Fitting a minibinder to a bacterial ABM domain

We begin with a 91-residue minibinder that lays its second helix across the helices and strands of a bacterial ABM domain-containing protein. The structures are all computed, and so is every effect on binding, which reflects a prediction about the interface with no measurement behind it.

Here is the target: MILVTTRMKVLSEKRLELSQTLTSLSDSTRMEKGCQSCDFCQSIEDENQLFLLEEWDTRENLMTHLKSEHFKVLLGAMNFLQEPYKRMFHTVFYPKGMGKISAGNKRQNLIRLSSNL

And here is the starting binder: MSLAEKIKKEIIEKIEEYYKKKKEGKPSYELEDLSLEIFLLIIILIRKNIEEIRKKEKNPEEKISKLEKVIDQIAYKSFDEHYKEALEILK

The two are predicted to dock like this:
Amino acid sequence: MILVTTRMKVLSEKRLELSQTLTSLSDSTRMEKGCQSCDFCQSIEDENQLFLLEEWDTRENLMTHLKSEHFKVLLGAMNFLQEPYKRMFHTVFYPKGMGKISAGNKRQNLIRLSSNL
Amino acid sequence: MSLAEKIKKEIIEKIEEYYKKKKEGKPSYELEDLSLEIFLLIIILIRKNIEEIRKKEKNPEEKISKLEKVIDQIAYKSFDEHYKEALEILK
Repeated sequence: MILVTTRMKVLSEKRLELSQTLTSLSDSTRMEKGCQSCDFCQSIEDENQLFLLEEWDTRENLMTHLKSEHFKVLLGAMNFLQEPYKRMFHTVFYPKGMGKISAGNKRQNLIRLSSNL
Repeated sequence: MSLAEKIKKEIIEKIEEYYKKKKEGKPSYELEDLSLEIFLLIIILIRKNIEEIRKKEKNPEEKISKLEKVIDQIAYKSFDEHYKEALEILK
């Protein structure tokens, strides 16, 4: 699994427009093959500090996304930033045996329901 | 230095870092994460600079086509095989 973090510091006067764009982008990205999650976030400490948090199942599906029109929209949003965005990729591994211990997805489903609250 | 030149320099530096880490026997996930960074920078370079390339180059389609082929091969094949080609195109 690949974790993708995108950090963006938006110009105050463009914050609403970028936020609306990122909301739409995250909705579209969630529908793409291999996207496990896509969340748009705002820092409580700095309303102009925005994040896009993504989880992808394979490198191939992530690479297809990076070529997509949805991602092209994100690139166009760079004019709204105070500085260039920062994106990081992290390969994430499950610990051995975690899927067995979860007795199916009960623990994962519980965590997912809690984060939705 | 133009944005395109900054991106080209960063691509070259990261490709060199990739080969250095590979020679040093670094874990595959470090190489894979770095290859995603390189892949993204190449996409950004192509998309942001396609218009400039078309305006400035007498015969831009061959250069653009080569970059698009490199991106497709990197996306679906081993990154090792195509980084030298990418470096040649970016010079």

At one end of the binder's second helix, Tyr29 and Asp33 meet the target around Thr91. In the middle, Leu36, Phe39 and Leu40 cover a largely nonpolar patch flanked by the target's Arg59 and Arg87. Farther along, the binder's Arg47 and third helix gather around target Lys67. Each mutant is built on the best design so far, the incumbent, and compared with it.

Mutant 1 is D33T. The binder's Asp33 lies against target Phe89, His90 and Thr91, hydrogen-bonding to both the backbone and side chain of Thr91. Predicted binding for D33T seems far weaker than for the incumbent. No reliable pose emerges, perhaps because threonine's short, branched side chain cannot reproduce the carboxylate's bonds.

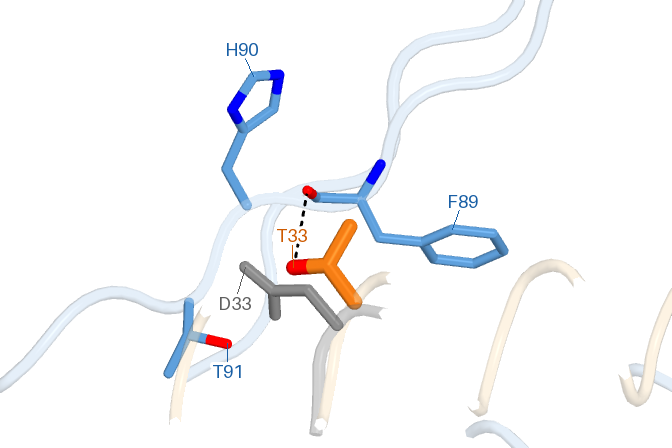
D33T beside target Phe89, His90 and Thr91, with the old side chain gray, the new one orange and target residues blue. The close-ups each come from a single predicted structure, whose polar contacts are dashed; some don't hold up in repeat predictions, and the text doesn't count them.

Mutant 2 is L36M+L40K. Binder Leu36 touches target Ile2, Arg59, Leu62, Met63 and Phe89, while Leu40 touches Leu66, Phe71, Arg87 and Phe89. Introduce the pair and you get a steep decline in predicted binding. The binder's placement becomes uncertain. Lysine may be repelled by target Arg87, though the methionine could also contribute.

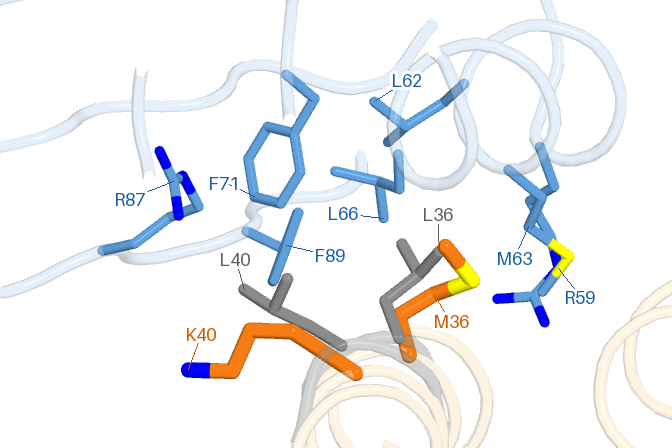
L36M+L40K with target Arg59, Leu62, Leu66, Arg87 and Phe89.

Mutant 3, D33N+L36A, changes the binder's link to target Thr91 and the leucine beside target Leu62 and Phe89. Modelled binding drops sharply, and no trustworthy pose remains. Asparagine removes a charge and alanine removes most of a packing surface; either could be responsible.

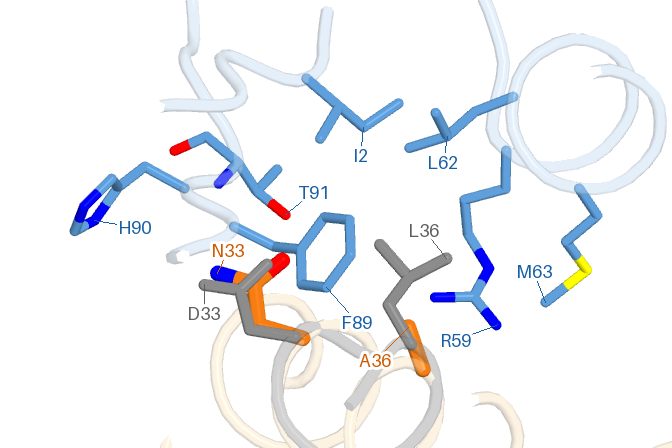
D33N+L36A with target Leu62, Phe89, His90 and Thr91.

Mutant 4 is L36K+F39D, replacing that same leucine and the binder phenylalanine resting on target Met63 and Leu66. If we introduce both, we expect much looser binding. Again the binder has no dependable position. Two charges facing nonpolar surface probably cost too much in lost hydration, and the lysine would be near target Arg59.

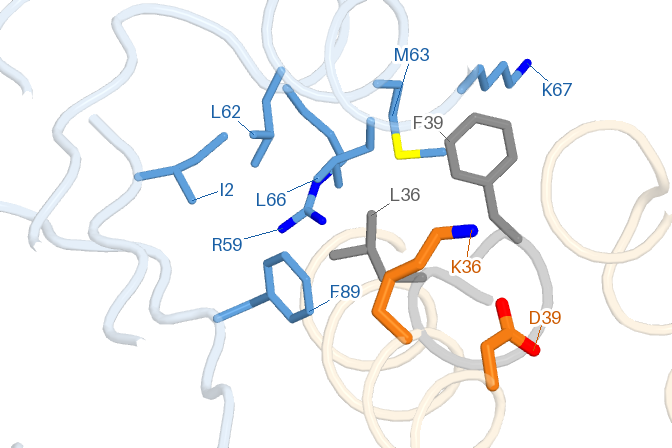
L36K+F39D with target Arg59, Leu62, Met63 and Leu66.

Mutant 5 is V70I, in the binder's third helix, where Val70 has no lasting contact with the target. The affinity forecast points up. Ile70 stays off the target too, but binder Ile74 gains a backbone hydrogen bond to target Lys67, while Ile43 eases away from target Leu66. The extra methylene may adjust the binder's internal packing. We carry V70I forward.

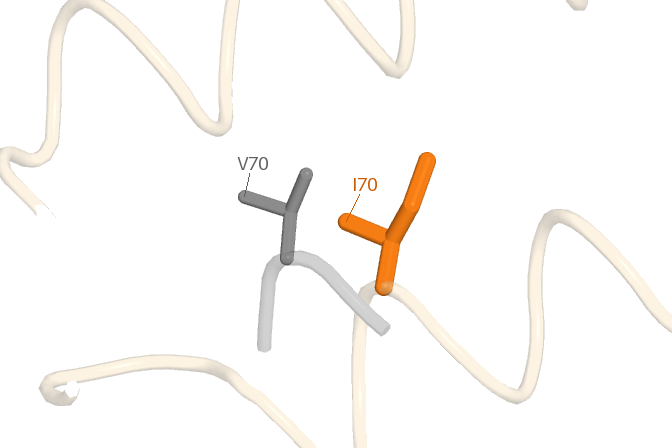
V70I, with no target residue close enough to draw.

Mutant 6 is E37W+I43M. Binder Glu37 rests on target Phe89, and Ile43 now only grazes Met63, Leu66 and Lys67. Binding looks far weaker than the incumbent's in the prediction. Trp37 reaches target Arg87 and Phe89, and Met43 reaches Lys67 and Phe71, but the pose moves and binder Asp72 and Ile74 lose their backbone bonds to Lys67. The larger or longer side chains may push the helix out of place.

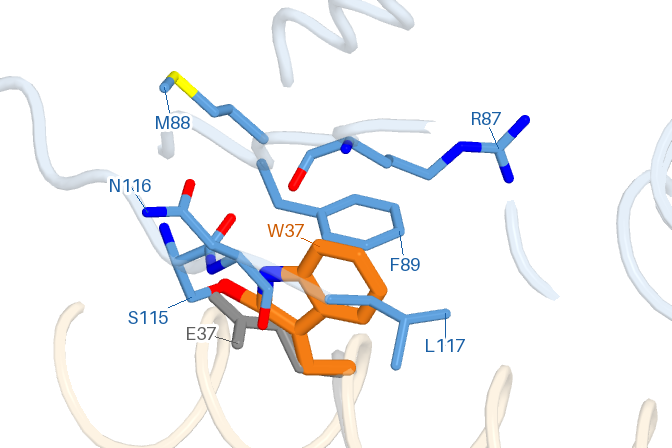
E37W with target Arg87, Met88 and Phe89.

Mutant 7 is D33Q+R47Y. Binder Asp33 holds target Thr91, while Arg47 bonds to the backbone of target Leu66 and Lys67 and leans on Lys67 and Lys72. With these swaps you get a decline in computed binding. In a shifted pose, Gln33 keeps a bond to Thr91 but loses the one to its backbone, and Tyr47 merely rests on Lys72. Losing backbone bonds at both ends plausibly loosens the helix.

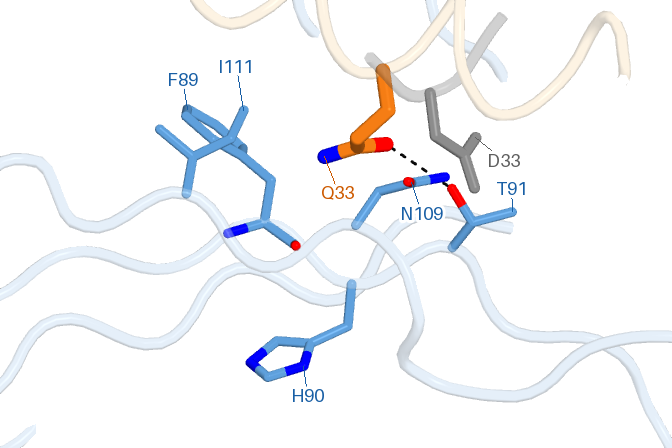
D33Q with target Phe89, His90 and Thr91.

Mutant 8, E37K+R47H, replaces the binder glutamate on target Phe89 and the arginine bonded to the target backbone. Binding falls a long way, according to the model, and no pose is convincing. Histidine lacks arginine's reach, and Lys37 may clash in charge with target Arg87; we cannot separate the two.

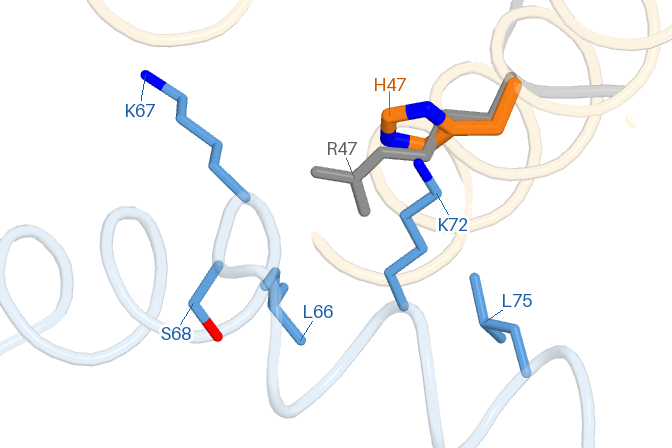
R47H with target Leu66, Lys67, Ser68 and Lys72.

Mutant 9 is L36F+R47Q. In the incumbent, binder Leu36 sits against target Arg59, Leu62 and Phe89, and Arg47 bonds to the Leu66 and Lys67 backbone. Make both swaps and what we see is much looser predicted binding. The complex has no settled arrangement. A ring may crowd the leucine's space, while glutamine is shorter than arginine and uncharged.

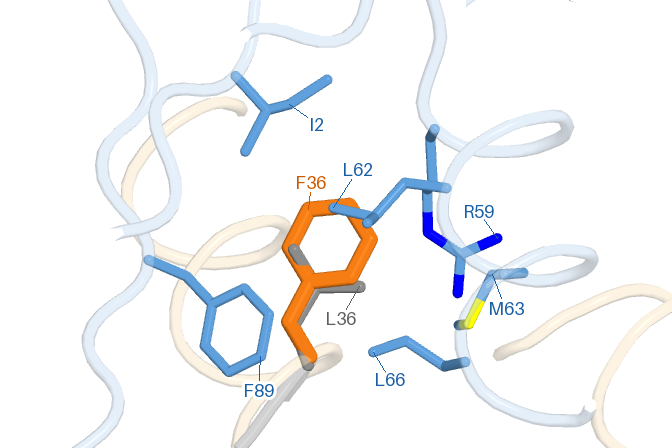
L36F with target Arg59, Leu62, Met63 and Phe89.

Mutant 10, L40P+R47I, removes binder Leu40 from target Leu66, Phe71, Arg87 and Phe89, and takes away Arg47's backbone bonds. The predicted affinity is far down, with no credible pose. Proline probably distorts the binding helix, and isoleucine's side chain cannot form hydrogen bonds.

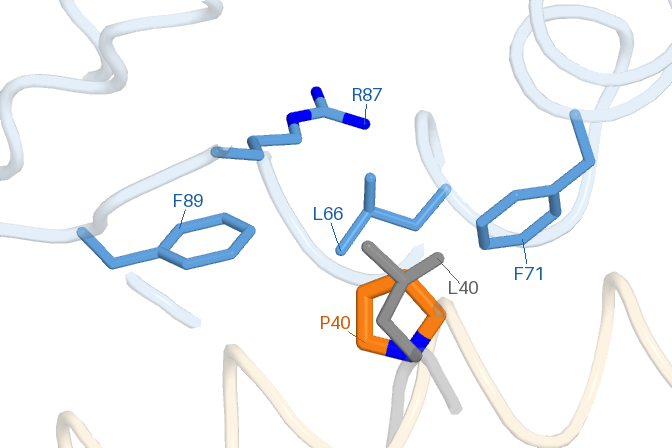
L40P with target Leu66, Phe71, Arg87 and Phe89.

Mutant 11 is Y29N+R47K. Binder Tyr29 lies on target Thr91 and Phe93, and Arg47 bonds to the Leu66 and Lys67 backbone. Computed binding seems much weaker than for the incumbent. Asn29 keeps only Thr91, and Lys47 only the bond to Lys67. Binder Asp72 trades its backbone bond to Lys67 for a salt bridge, and Ile74 loses its bond. Arginine's broad hydrogen-bonding group may matter beyond its charge, though the asparagine clouds that reading.

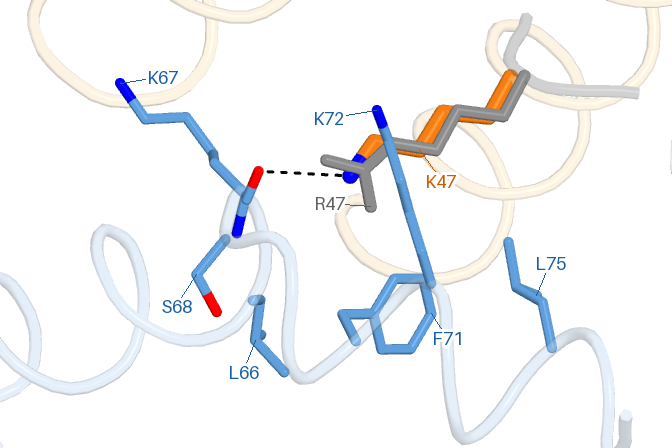
R47K with target Leu66, Lys67, Ser68 and Lys72.

Mutant 12 is I74E. From a binder loop, Ile74 nestles against target Met63 and Lys67 and makes a backbone bond to Lys67. Introduce glutamate and you get a large predicted loss of binding. Glu74 has no steady contact, although binder Tyr76 now reaches Met63. Despite the nearby lysine, nonpolar packing appears to be what holds this loop in place.

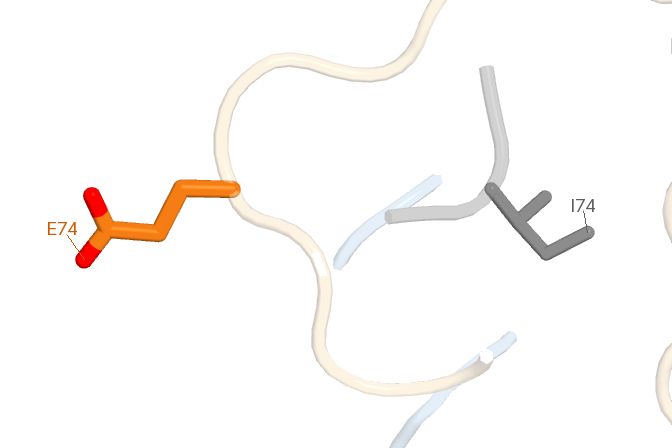
I74E, with no target residue near enough to show.

Mutant 13 is S35A+L40D. Binder Ser35 hydrogen-bonds to target Arg59, and Leu40 touches Leu66, Phe71, Arg87 and Phe89. Modelled binding rises. Ala35 lets go of Arg59, while Asp40 stays against Leu66 and Phe89 and forms a salt bridge with Arg87. Binder Leu3 and Ile43 pick up target Met78 and Leu66 respectively, and Arg47 loses its bond to Leu66. The salt bridge is an attractive explanation, but the swaps come together, and both join the incumbent.

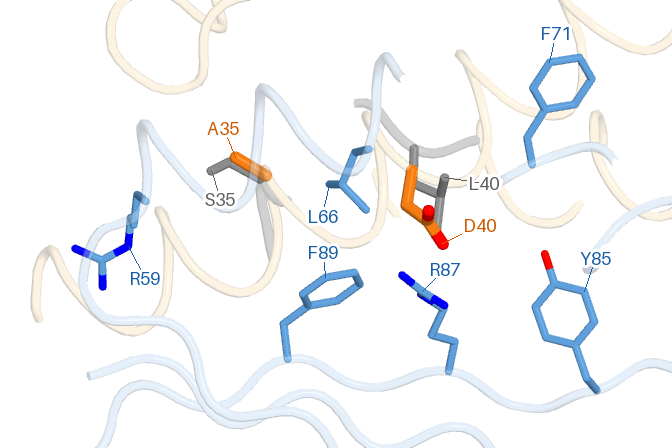
S35A+L40D with target Arg59, Leu66, Arg87 and Phe89.

Mutant 14 is Y29S, trimming the binder ring that lies on target Thr91 and Phe93. If we make this swap, we expect binding to stay about level. Serine still touches both residues, suggesting that the ring adds little. The incumbent keeps its tyrosine.

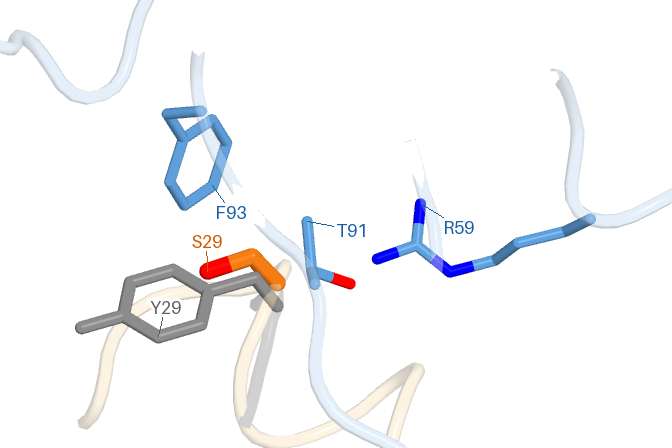
Y29S with target Arg59, Thr91 and Phe93.

Mutant 15, Y29D+R47I, changes that tyrosine together with binder Arg47, which now bonds to the target's Lys67 backbone and rests on its Phe71. The affinity prediction points steeply down. Asp29 touches only Phe93, Ile47 moves onto target Lys72 and Leu75, and binder Ile74 leaves Met63. Since position 29 tolerates serine, the missing arginine bond is the likelier cause, although the new charge could also hurt.

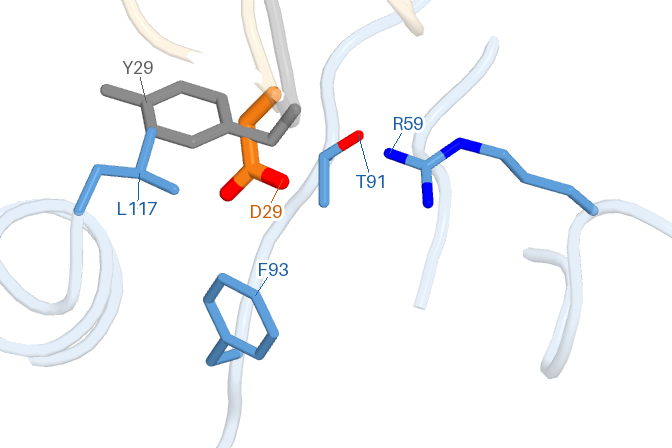
Y29D with target Arg59, Thr91 and Phe93.

Mutant 16 is Y29S+A35E. Binder Tyr29 contacts target Thr91 and Phe93, whereas Ala35 has no steady partner. Predicted binding comes out stronger than the incumbent's. Ser29 keeps Phe93, binder Ile74 gains packing on target Lys67, and binder Glu32 loses a salt bridge with target Arg59. Y29S alone is neutral, which points to Glu35 or the combination, yet Glu35 makes no stable contact, so the contacts leave the gain largely unexplained. Both swaps stay.

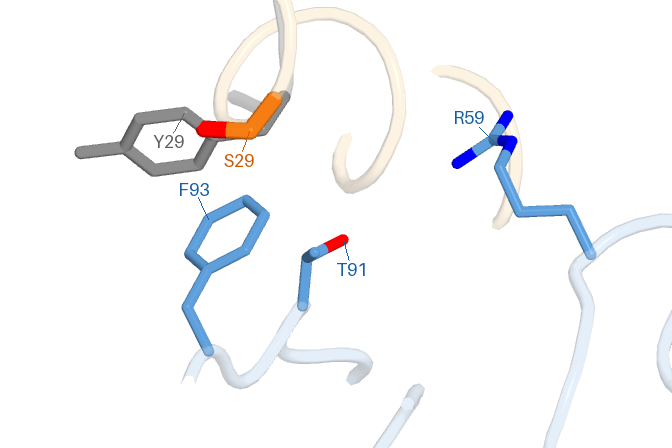
Y29S in the Y29S+A35E mutant, with target Arg59, Thr91 and Phe93.

Mutant 17 is E32A+L36D. Binder Glu32 leans on target Arg59 and bonds to it through backbone, while Leu36 meets Arg59, Leu62 and Phe89. Introduce these and computed binding declines. Ala32 hardly reaches Arg59; Asp36 forms a salt bridge with it and touches Met63 and Phe89, but leaves Leu62. The new charge pair apparently fails to repay the contacts surrendered at the two positions.

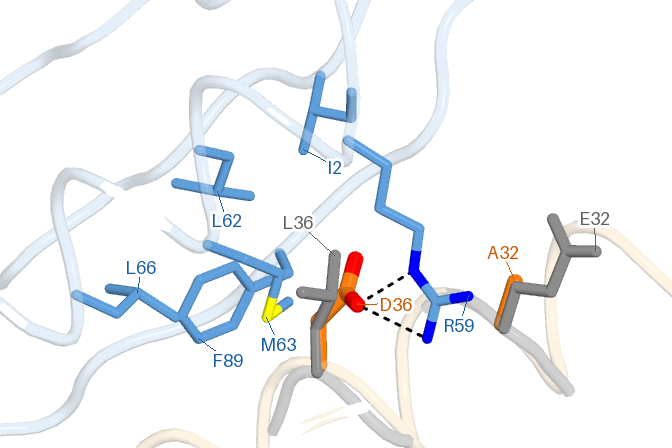
E32A+L36D with target Arg59, Leu62, Met63 and Phe89.

Mutant 18 is D40M, replacing the binder aspartate that pairs with target Arg87 and touches Leu66 and Phe89. Binding drops heavily in the model. Methionine packs more widely, adding target Phe71, but the salt bridge is gone, and binder Ile43 and Ile74 lose their packing and backbone bond, respectively, at target Lys67. This single swap supports the idea that the charge pair is worth more here than extra nonpolar contact.

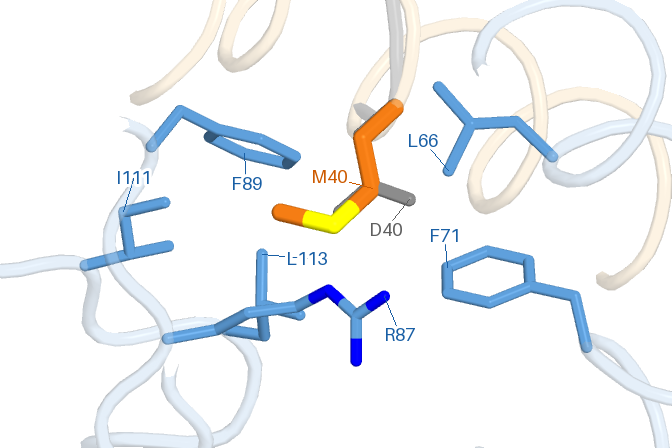
D40M with target Leu66, Phe71, Arg87 and Phe89.

Mutant 19 is E35D+D40E, shortening the binder's unpartnered Glu35 and lengthening the Asp40 paired with target Arg87. What we see is much looser predicted binding. Asp35 forms a salt bridge with target Arg59, and Glu40 keeps the one with Arg87, but it exchanges Leu66 for Phe71. Binder Leu3 and Ile43 lose target Met78 and Lys67 respectively. Side-chain length seems to matter even with charge preserved, though either swap could be to blame.

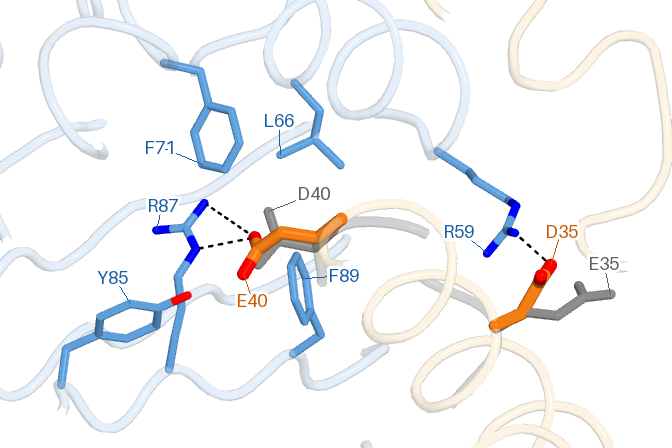
E35D+D40E with target Arg59, Leu66, Phe71 and Arg87.

The best design overall is mutant 16, which carries Y29S+S35E+L40D+V70I relative to the start. Its interface is modelled with confidence, and it is predicted to bind far better than the starting design.

Here is its sequence: MSLAEKIKKEIIEKIEEYYKKKKEGKPSSELEDLELEIFDLIIILIRKNIEEIRKKEKNPEEKISKLEKIIDQIAYKSFDEHYKEALEILK

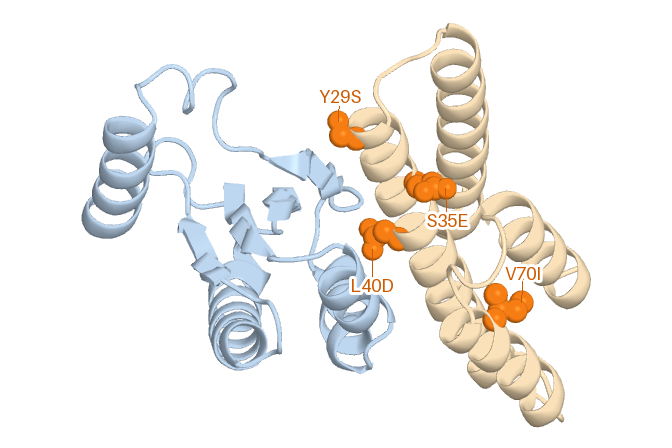
The final complex, with the target pale blue, the binder pale orange and the side chains that differ from the start as orange spheres.

So what does this target want? The predictions favor a helix held at both ends by hydrogen bonds to the target's backbone, with binder Asp33 at target Thr91 and binder Arg47 at target Lys67. Between them, they favor leucine at binder position 36 against target Leu62 and Phe89, and a short acid at position 40 facing target Arg87. Binder Phe39 and Ile74 supply nonpolar cover for target Met63. The evidence for Asp33, Asp40 and Ile74 includes single swaps, whereas Leu36, Phe39 and Arg47 are only ever changed alongside something else.

Around that core, binder position 29 can be small, and the predictions prefer isoleucine at 70 and, less certainly, glutamate at 35, although neither holds a steady contact with the target. They discourage charge at binder positions 36, 39 and 74, lysine, proline or a longer side chain at 40, and added bulk at 37 and 43 together. A new salt bridge or a wider contact is favored only when the rest of the interface can stay seated.